Mutational analysis of a nanobody designed against Shewanella FabZ

The target is FabZ from Shewanella sp., the 3-hydroxyacyl-[acyl-carrier-protein] dehydratase of bacterial fatty acid synthesis. The site lies mostly on β-strands and mixes hydrophobic and charged side chains. The binder is a nanobody (VHH) of 117 residues. Every structure here is a prediction and every binding outcome is inferred from those predictions, with nothing measured.

Target sequence: MSNQMNTMDITEILKYLPHRYPFLLIDRVLDYTPGESLHAIKNVTINEPFFQGHFPVQPVMPGVLILEAMAQATGLLAFKTMSDDVPPPGVLYYFAGIDNARFRRVVEPGDQIHFDVKMIKERRGIGVFYGEAKVDGEVVCSAEIMCARREINQ

Starting nanobody sequence: QLQLVESGGGLVQAGGSLRLSCTASGSADRMGWFRQGPGKEREFVASISRSGINAYYVDSVKGRFTISRDNAKNTLYLQMNSLKSEDTAVYYCAAFVFRDSDVDFHWGKGTRVTVSS

Co-folded model of the target and the binder:
Amino acid sequence: MSNQMNTMDITEILKYLPHRYPFLLIDRVLDYTPGESLHAIKNVTINEPFFQGHFPVQPVMPGVLILEAMAQATGLLAFKTMSDDVPPPGVLYYFAGIDNARFRRVVEPGDQIHFDVKMIKERRGIGVFYGEAKVDGEVVCSAEIMCARREINQ
Amino acid sequence: QLQLVESGGGLVQAGGSLRLSCTASGSADRMGWFRQGPGKEREFVASISRSGINAYYVDSVKGRFTISRDNAKNTLYLQMNSLKSEDTAVYYCAAFVFRDSDVDFHWGKGTRVTVSS
Repeated sequence: MSNQMNTMDITEILKYLPHRYPFLLIDRVLDYTPGESLHAIKNVTINEPFFQGHFPVQPVMPGVLILEAMAQATGLLAFKTMSDDVPPPGVLYYFAGIDNARFRRVVEPGDQIHFDVKMIKERRGIGVFYGEAKVDGEVVCSAEIMCARREINQ
Repeated sequence: QLQLVESGGGLVQAGGSLRLSCTASGSADRMGWFRQGPGKEREFVASISRSGINAYYVDSVKGRFTISRDNAKNTLYLQMNSLKSEDTAVYYCAAFVFRDSDVDFHWGKGTRVTVSS
């Protein structure tokens, strides 16, 4: 029986997310199920620009950037739930809220973060998601994330 | 069902200010403002957490609009400054109530804001 996964490499991710260096944080999608869930990764390296200031003697990934990466994963799930073929031109998902954020463990250079995001509800361009970020199988961050769809002028 | 009643809309000159209010019949977790301009889809404007501390804004209103809430009165506010013609829309109050594995969306009927040049 084939073990087929719905994957996205960086070239496909770039078609869906408008973010670019240094704000694009998701490296790869390992699997997704439209309307349900998405599993993505970020590799955290010493070369990340935010380590210049956070902190010179002890590099620690800022918690707000973990949440930003999680929101990017929810955006990918939202787009793949809307259409699996072609990303709609001029459609963006804005970060519209975070609730119940928990940070349980610091994230450091050398870590690979696994984002597991699940769609709780989507209606009229508003998505509410539950997300977990894991390193070495342990949850380092969890939150409820709200995204809102907007059409931009093209 | 949670009831939401907006007020404070009206006609205002470009560059002017307006304060919207929304009174809820009970408590909600996240609350926010959405708007729908002529011939456009409803779009996100701003939201605020239950605590009133964490607020989010669409880029086009950052620095001009301020969302706040008074939980003792179950009332949500939107202070709109430096208004532009593109802010003309019906503004809807929204409330989100988180449950175990679901979230309830609640909407007001809206209040009209017209910005004249």

Residues are numbered sequentially along each chain, without an antibody numbering scheme. In the starting model, binder Arg30, Ser47 and Tyr56 lie along the target stretch from Phe95 to Asp99. Binder Asp102, Val103, Phe105 and Trp107 meet a second stretch, from Lys121 to Val128, and binder Phe96 rests against target Met146. Each candidate is made from and compared with the baseline, the best design so far, which is initially the starting nanobody.

1. Mutating binder Arg30 to Tyr and Tyr56 to Leu is predicted to diminish binding greatly. In the baseline, Arg30 forms a salt bridge with target Asp99, hydrogen bonds to the backbone of Ile98 and contacts Gly97 and Met146, while Tyr56 covers target Phe95, Ala96 and Gly97. The candidate cannot be placed reliably on FabZ, so its contacts are unknown, and the effects of the two mutations cannot be separated.

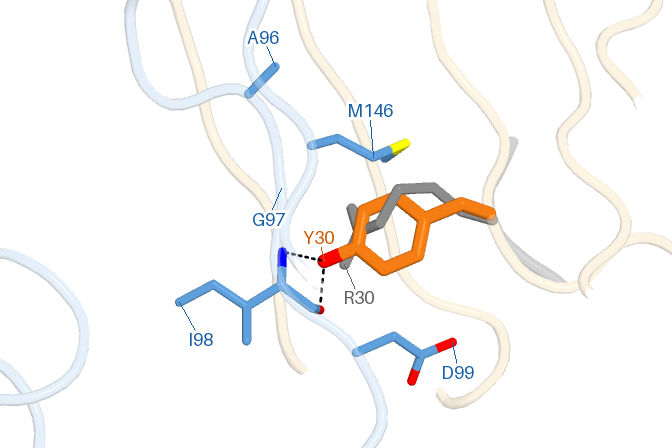
Binder Arg30 to Tyr, with the old side chain in gray, the new one in orange and target Ala96, Gly97, Ile98, Asp99 and Met146 in blue. Each close-up shows one of several predicted models, with close polar atoms joined by dashes; the text follows the consensus of the predictions, so the two can differ.

2. Binder Asp102 to Val sharply diminishes predicted binding. Asp102 pairs with the positive charge of target Lys121, which valine cannot do. The model no longer settles on a binding position, suggesting that this salt bridge helps anchor the nanobody.

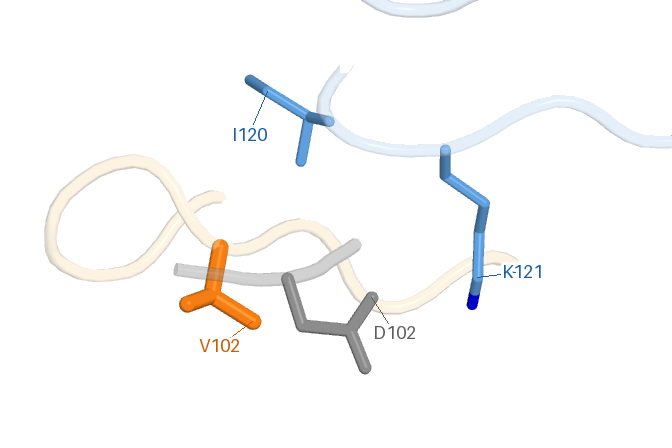
Binder Asp102 to Val, beside target Ile120 and Lys121.

3. With binder Tyr56 to Ile, predicted binding is essentially unchanged. Isoleucine still meets target Phe95 and Ala96 but does not reach Gly97. Elsewhere, binder Phe96 gains contact with target Ile126, and binder Val103 with target Ile120. The aromatic ring appears dispensable in this setting, but the mutation offers no advantage and is not kept.

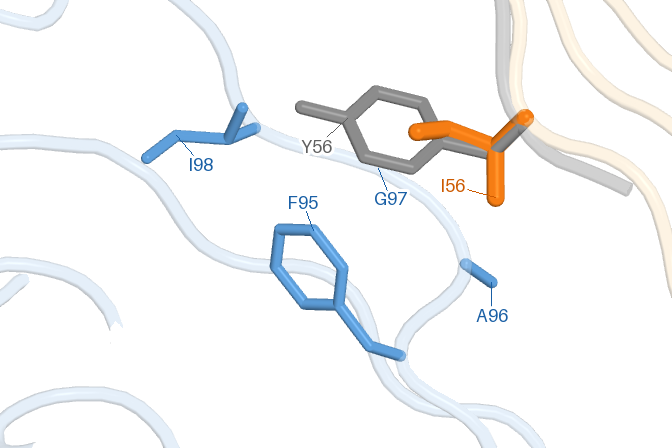
Binder Tyr56 to Ile, with target Phe95, Ala96, Gly97 and Ile98.

4. Together, binder Arg30 to Asn and Ser47 to Trp are predicted to diminish binding severely. Asparagine is short and neutral, so it cannot replace arginine's salt bridge to target Asp99. Tryptophan puts a large ring where a small serine hydrogen bonds to the backbone of target Ala96. Either change could explain why no dependable complex emerges.

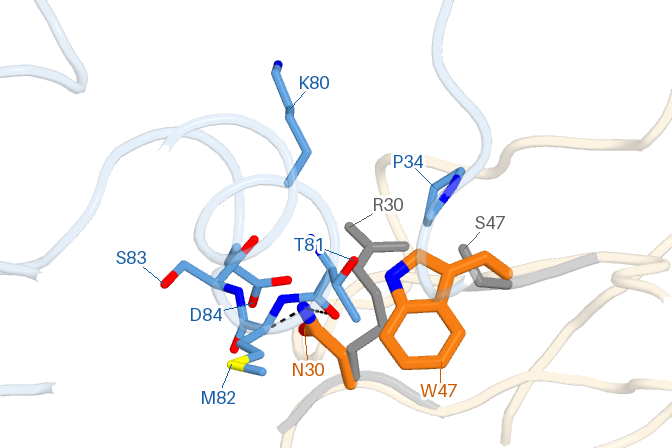
Binder Arg30 to Asn and Ser47 to Trp, with the old binder laid onto the new pose near target Pro34 and Lys80 through Asp84.

5. On its own, binder Arg30 to Ala greatly diminishes predicted binding. A methyl group supplies neither the charge that pairs with target Asp99 nor the length that reaches target Met146, and the nanobody's placement becomes uncertain. The side chain evidently matters, although this mutation does not distinguish charge from bulk.

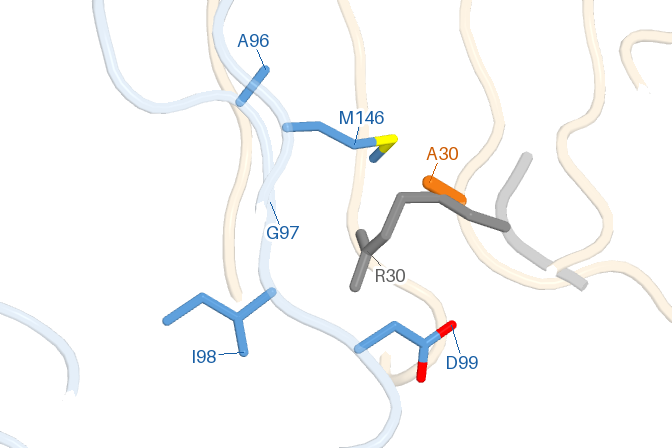
Binder Arg30 to Ala, near target Ala96 through Asp99 and Met146.

6. Binder Tyr56 to Val is predicted to boost binding slightly. Valine retains the contacts with target Phe95 and Ala96 and gives up the one with Gly97. A compact hydrophobic group seems sufficient against this strand, but isoleucine touches the same residues without benefit, so the contacts do not explain the small gain. Val56 is carried forward in the new baseline.

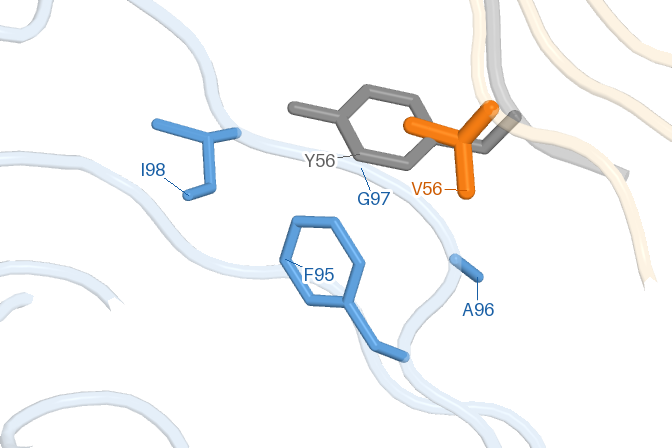
Binder Tyr56 to Val, with target Phe95, Ala96, Gly97 and Ile98.

7. Binder Asp102 to Val, now made in the Val56 baseline, is predicted to diminish binding strongly. The salt bridge to target Lys121 is removed and, as in candidate 2, the complex cannot be modelled with confidence. The preference for aspartate thus holds with either residue at binder position 56.

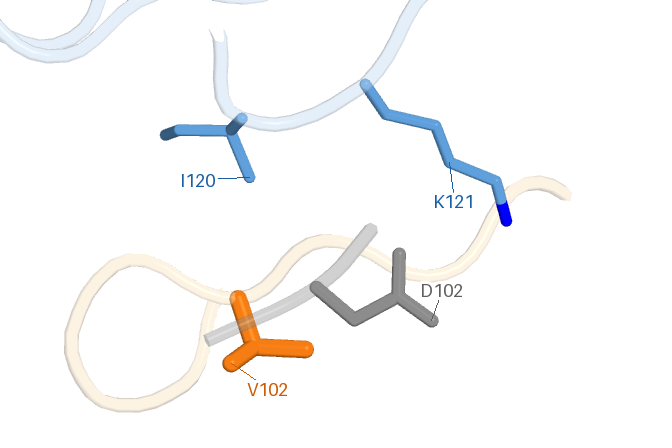
Binder Asp102 to Val, shown with target Ile120 and Lys121.

8. Changing binder Phe96 to Met diminishes predicted binding. Methionine keeps the contact with target Met146 and adds Val128, but binder Arg30 loses its own contact with Met146. A potentially repulsive approach of binder Arg42 to target Arg124 also disappears. The rigid phenyl ring may organize the packing around Met146 better than a flexible chain does, even one that touches more residues.

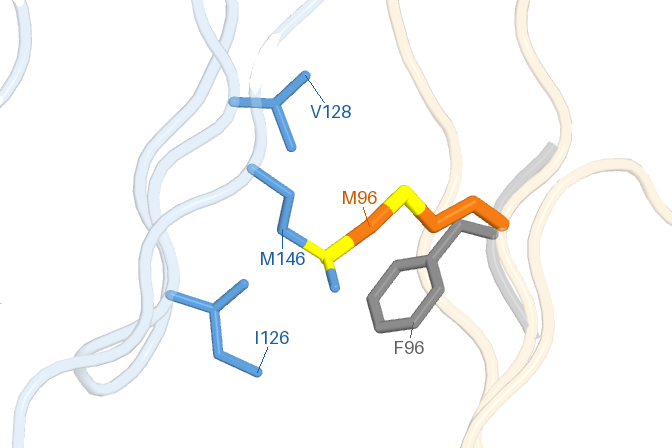
Binder Phe96 to Met, facing target Ile126, Val128 and Met146.

9. Binder Asn54 to Thr with Val97 to Asp leaves predicted binding about where it was. Asn54 only grazes target Ile98, and threonine makes no lasting contact. Neither valine nor aspartate at binder position 97 engages the target consistently. Their marginal role at the interface probably explains the tolerance, and neither mutation is retained.

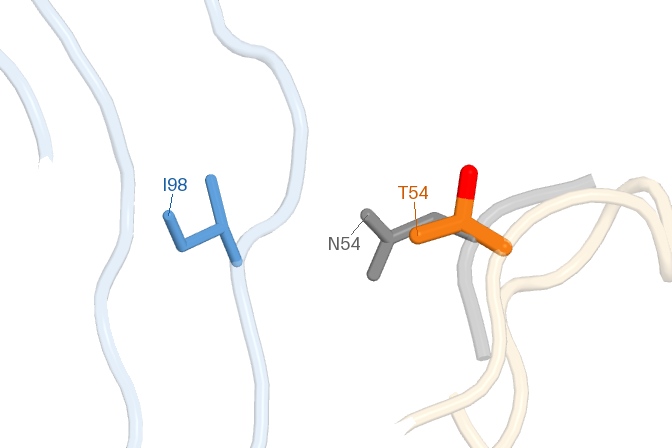
Binder Asn54 to Thr, beside target Ile98.

10. Binder Phe96 to Trp is expected to diminish binding greatly. The baseline phenyl ring sits against target Met146, whereas the tryptophan candidate has no trustworthy placement. The larger indole may not fit the space. Taken with the methionine result, this suggests that the position requires a particular shape as well as hydrophobicity.

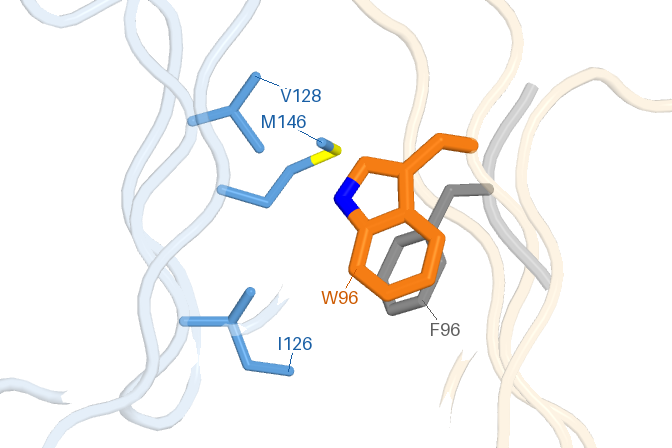
Binder Phe96 to Trp, facing target Ile126, Val128 and Met146.

11. Mutating binder Arg30 to Ile has little effect on predicted binding. Isoleucine lies against target Ile98 and Asp99, without arginine's salt bridge, hydrogen bond or reach to Gly97 and Met146. Binder Arg50 now contacts target Asp99 and forms a backbone hydrogen bond with it, although binder Asp29 brings a like charge nearby. Binder Phe44 and Val58 lose touch with target Ala148 and Tyr94, respectively. Gains and losses apparently balance, so a positive charge at position 30 is not essential. The baseline keeps Arg30.

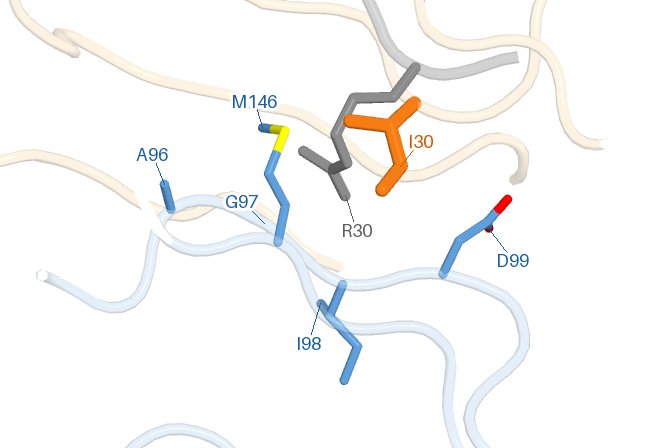
Binder Arg30 to Ile, near target Ala96 through Asp99 and Met146.

12. When binder Arg30 to Ser is combined with Phe105 to Met, predicted binding diminishes steeply. Serine, like alanine, removes most of the side chain at position 30. Methionine replaces a ring that spans target Ile126, Val128, Lys121 and Arg123. No reliable binding arrangement is found, and the loss cannot be assigned to either mutation alone.

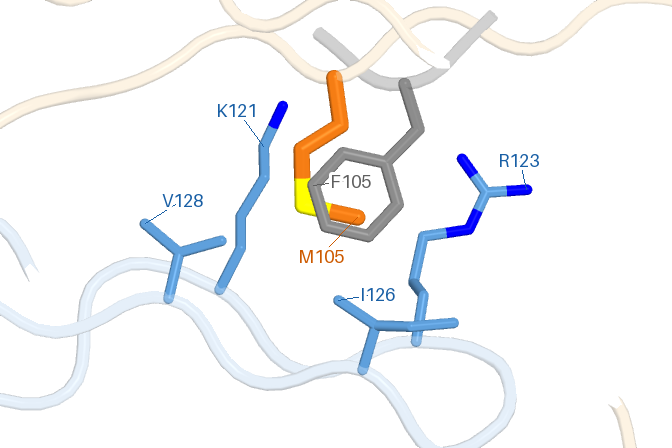
Binder Phe105 to Met, among target Lys121, Arg123, Ile126 and Val128.

13. Binder Phe96 to Trp plus Val103 to Asn is predicted to diminish binding severely. Val103 nestles against target Lys121 and Val128 and makes a backbone hydrogen bond to Lys121, in a spot that may suit a polar amide poorly. The complex is again ill defined, but Trp96 does that alone, so the effect of asparagine remains unknown.

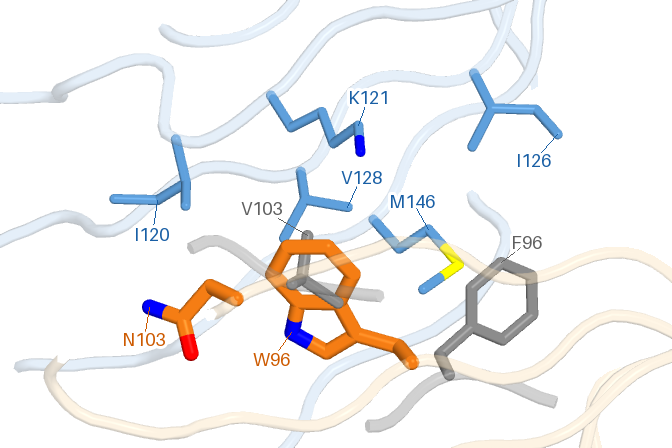
Binder Phe96 to Trp and Val103 to Asn, with target Ile120, Lys121, Ile126, Val128 and Met146.

14. With binder Asp102 to Tyr, predicted binding is greatly diminished. An aromatic ring can in principle interact with a lysine, yet this candidate finds no convincing position on the target. Both valine and tyrosine remove the negative charge, which supports the inference that the salt bridge to target Lys121 is important.

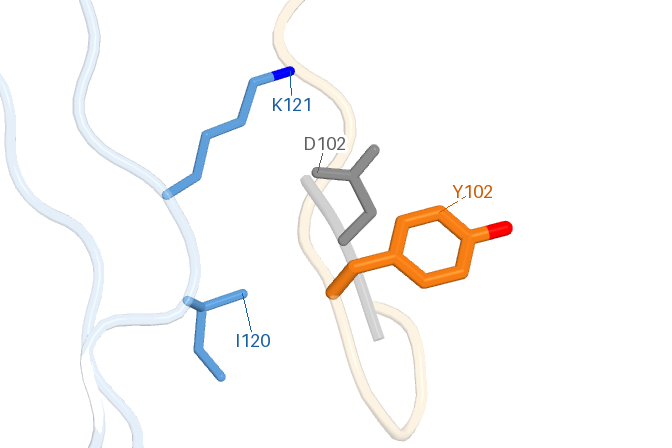
Binder Asp102 to Tyr, beside target Ile120 and Lys121.

15. Binder Asn54 to Thr alone is predicted to be about neutral for binding. The faint contact with target Ile98 fades, and binder Arg30 no longer meets target Met146. That second contact also disappears in candidate 8, so its loss is unlikely to explain that decline by itself. The baseline retains Asn54.

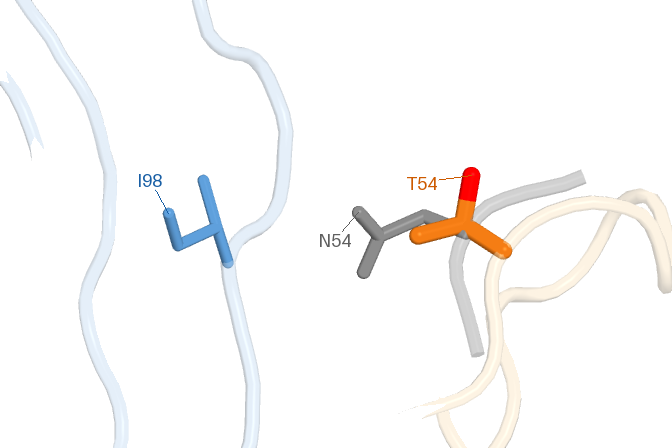
Binder Asn54 to Thr, shown with target Ile98.

16. Binder Arg30 to Leu is predicted to boost binding greatly. Leucine gives up the salt bridge to target Asp99 and the hydrogen bond to Ile98, but keeps a hydrophobic contact with Met146, and its backbone now hydrogen bonds to Asp99. Target Asp99 also gains a contact from binder Ser49 and a backbone hydrogen bond from binder Arg50. These changes appear to outweigh the approach of binder Asp29 to the same acid and the separation of binder Val58 from target Tyr94 and binder Phe98 from target Asp99. Leucine reaches Met146 where isoleucine does not, which may explain why the isomers differ. Leu30 joins Val56 in the baseline.

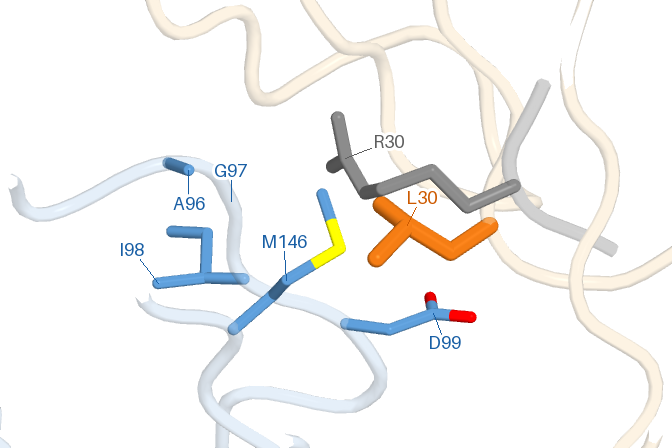
Binder Arg30 to Leu, near target Ala96 through Asp99 and Met146.

17. Reverting binder Val56 to Tyr diminishes predicted binding. In this baseline, valine contacts target Ala96 and Gly97, whereas tyrosine lies over Phe95, Gly97 and Ile98. Binder Phe105 loses target Arg123, and binder Glu41 comes into contact with the like-charged target Glu151. The larger ring may shift the nanobody at a cost elsewhere, and the baseline stays as it is.

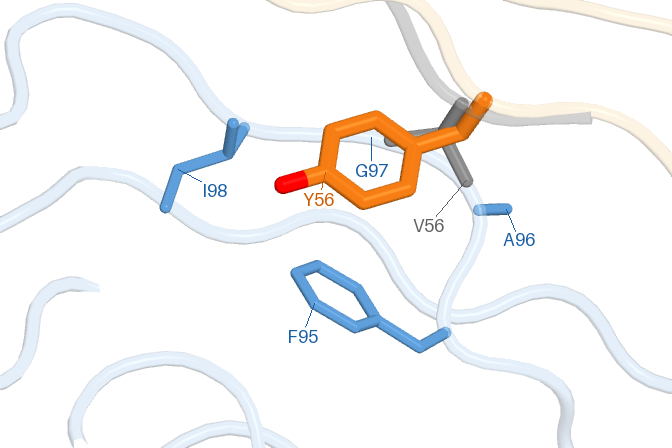
Binder Val56 to Tyr, with target Phe95, Ala96, Gly97 and Ile98.

18. Binder Val103 to Ile is predicted to diminish binding sharply. Valine fits among target Ile120, Lys121 and Val128 while its backbone hydrogen bonds to Lys121. Isoleucine adds just one carbon, yet the model loses confidence in the complex. The space may be too tight to accept extra bulk without disturbing that backbone pairing.

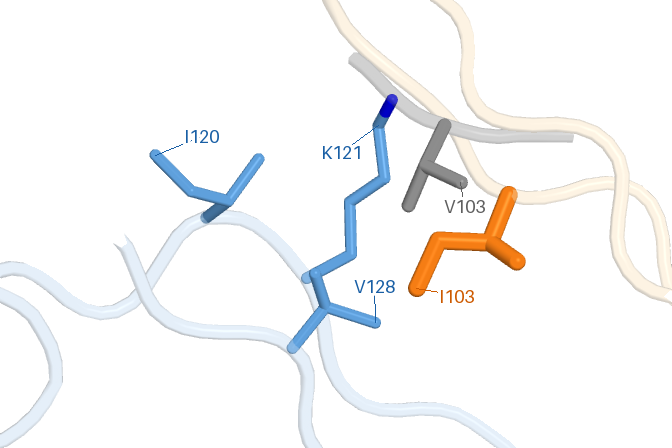
Binder Val103 to Ile, among target Ile120, Lys121 and Val128.

19. Together, binder Ser51 to Asp and Val56 to Tyr are predicted to boost binding. Tyrosine again trades target Ala96 for Phe95 and Ile98 while keeping Gly97, and binder Leu30 gains packing against target Asp99. Because Tyr56 alone is unfavorable in candidate 17, the difference lies with Asp51, at least when Tyr56 is present. Neither serine nor aspartate at position 51 touches the target steadily, so the effect is presumably indirect and the contacts leave it unexplained. Both mutations are carried forward.

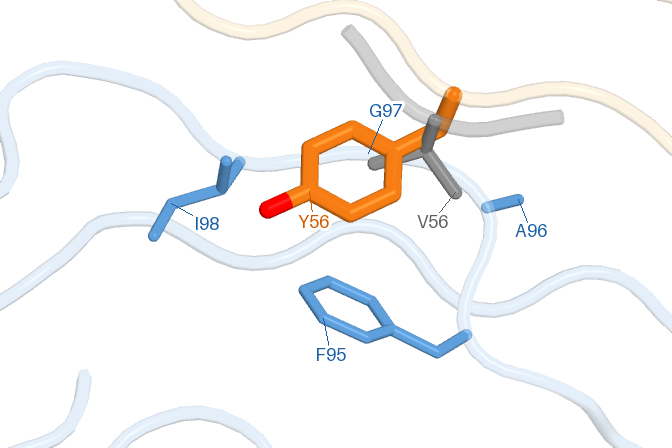
Binder Val56 to Tyr, shown against target Phe95 through Ile98.

Candidate 19 is the best design overall, with a confidently modelled interface and predicted binding far above that of the starting nanobody. Its net mutations are Arg30 to Leu and Ser51 to Asp, since position 56 has returned to tyrosine.

Final nanobody sequence: QLQLVESGGGLVQAGGSLRLSCTASGSADLMGWFRQGPGKEREFVASISRDGINAYYVDSVKGRFTISRDNAKNTLYLQMNSLKSEDTAVYYCAAFVFRDSDVDFHWGKGTRVTVSS

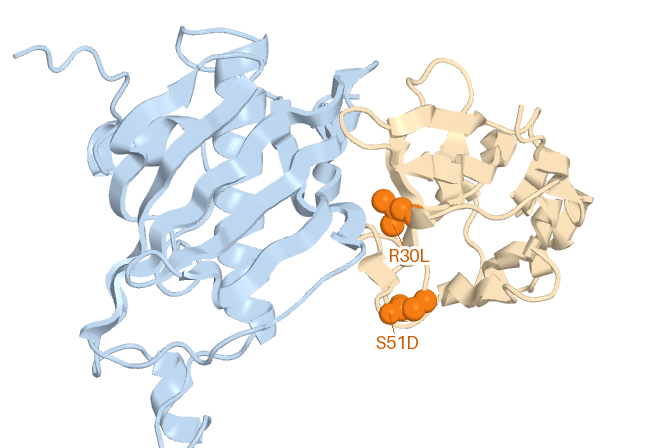
The whole final complex, with the target in pale blue, the binder in pale orange and side chains that differ from the start as orange spheres.

The predictions favor a binder that covers the hydrophobic surface around target Met146, Val128 and Ile126 with closely fitting side chains and offers polar partners to target Lys121 and Asp99. On the Lys121 side, this means an acidic residue at binder position 102, valine at 103 and phenylalanine at 96. Binder Phe34, Phe44, Phe98, Phe105 and Trp107 add aromatic packing across the site, although none is tested alone.

On the Asp99 side, leucine is preferred at binder position 30, where it reaches target Met146 and hydrogen bonds to Asp99 through its backbone. In the final model, binder Arg50 supplies salt bridges to target Asp99 and Glu144, and binder Ser47 keeps its hydrogen bond to the backbone of target Ala96. Binder position 56 accepts a hydrophobic or aromatic group according to context: valine is favored alongside Ser51, while tyrosine with Asp51 is the best pairing tried. Binder position 54 tolerates threonine without gain.

The predictions argue against removing the charge of binder Asp102, enlarging Val103, replacing Phe96 with a bulkier or more flexible residue, or cutting position 30 down to a very small side chain.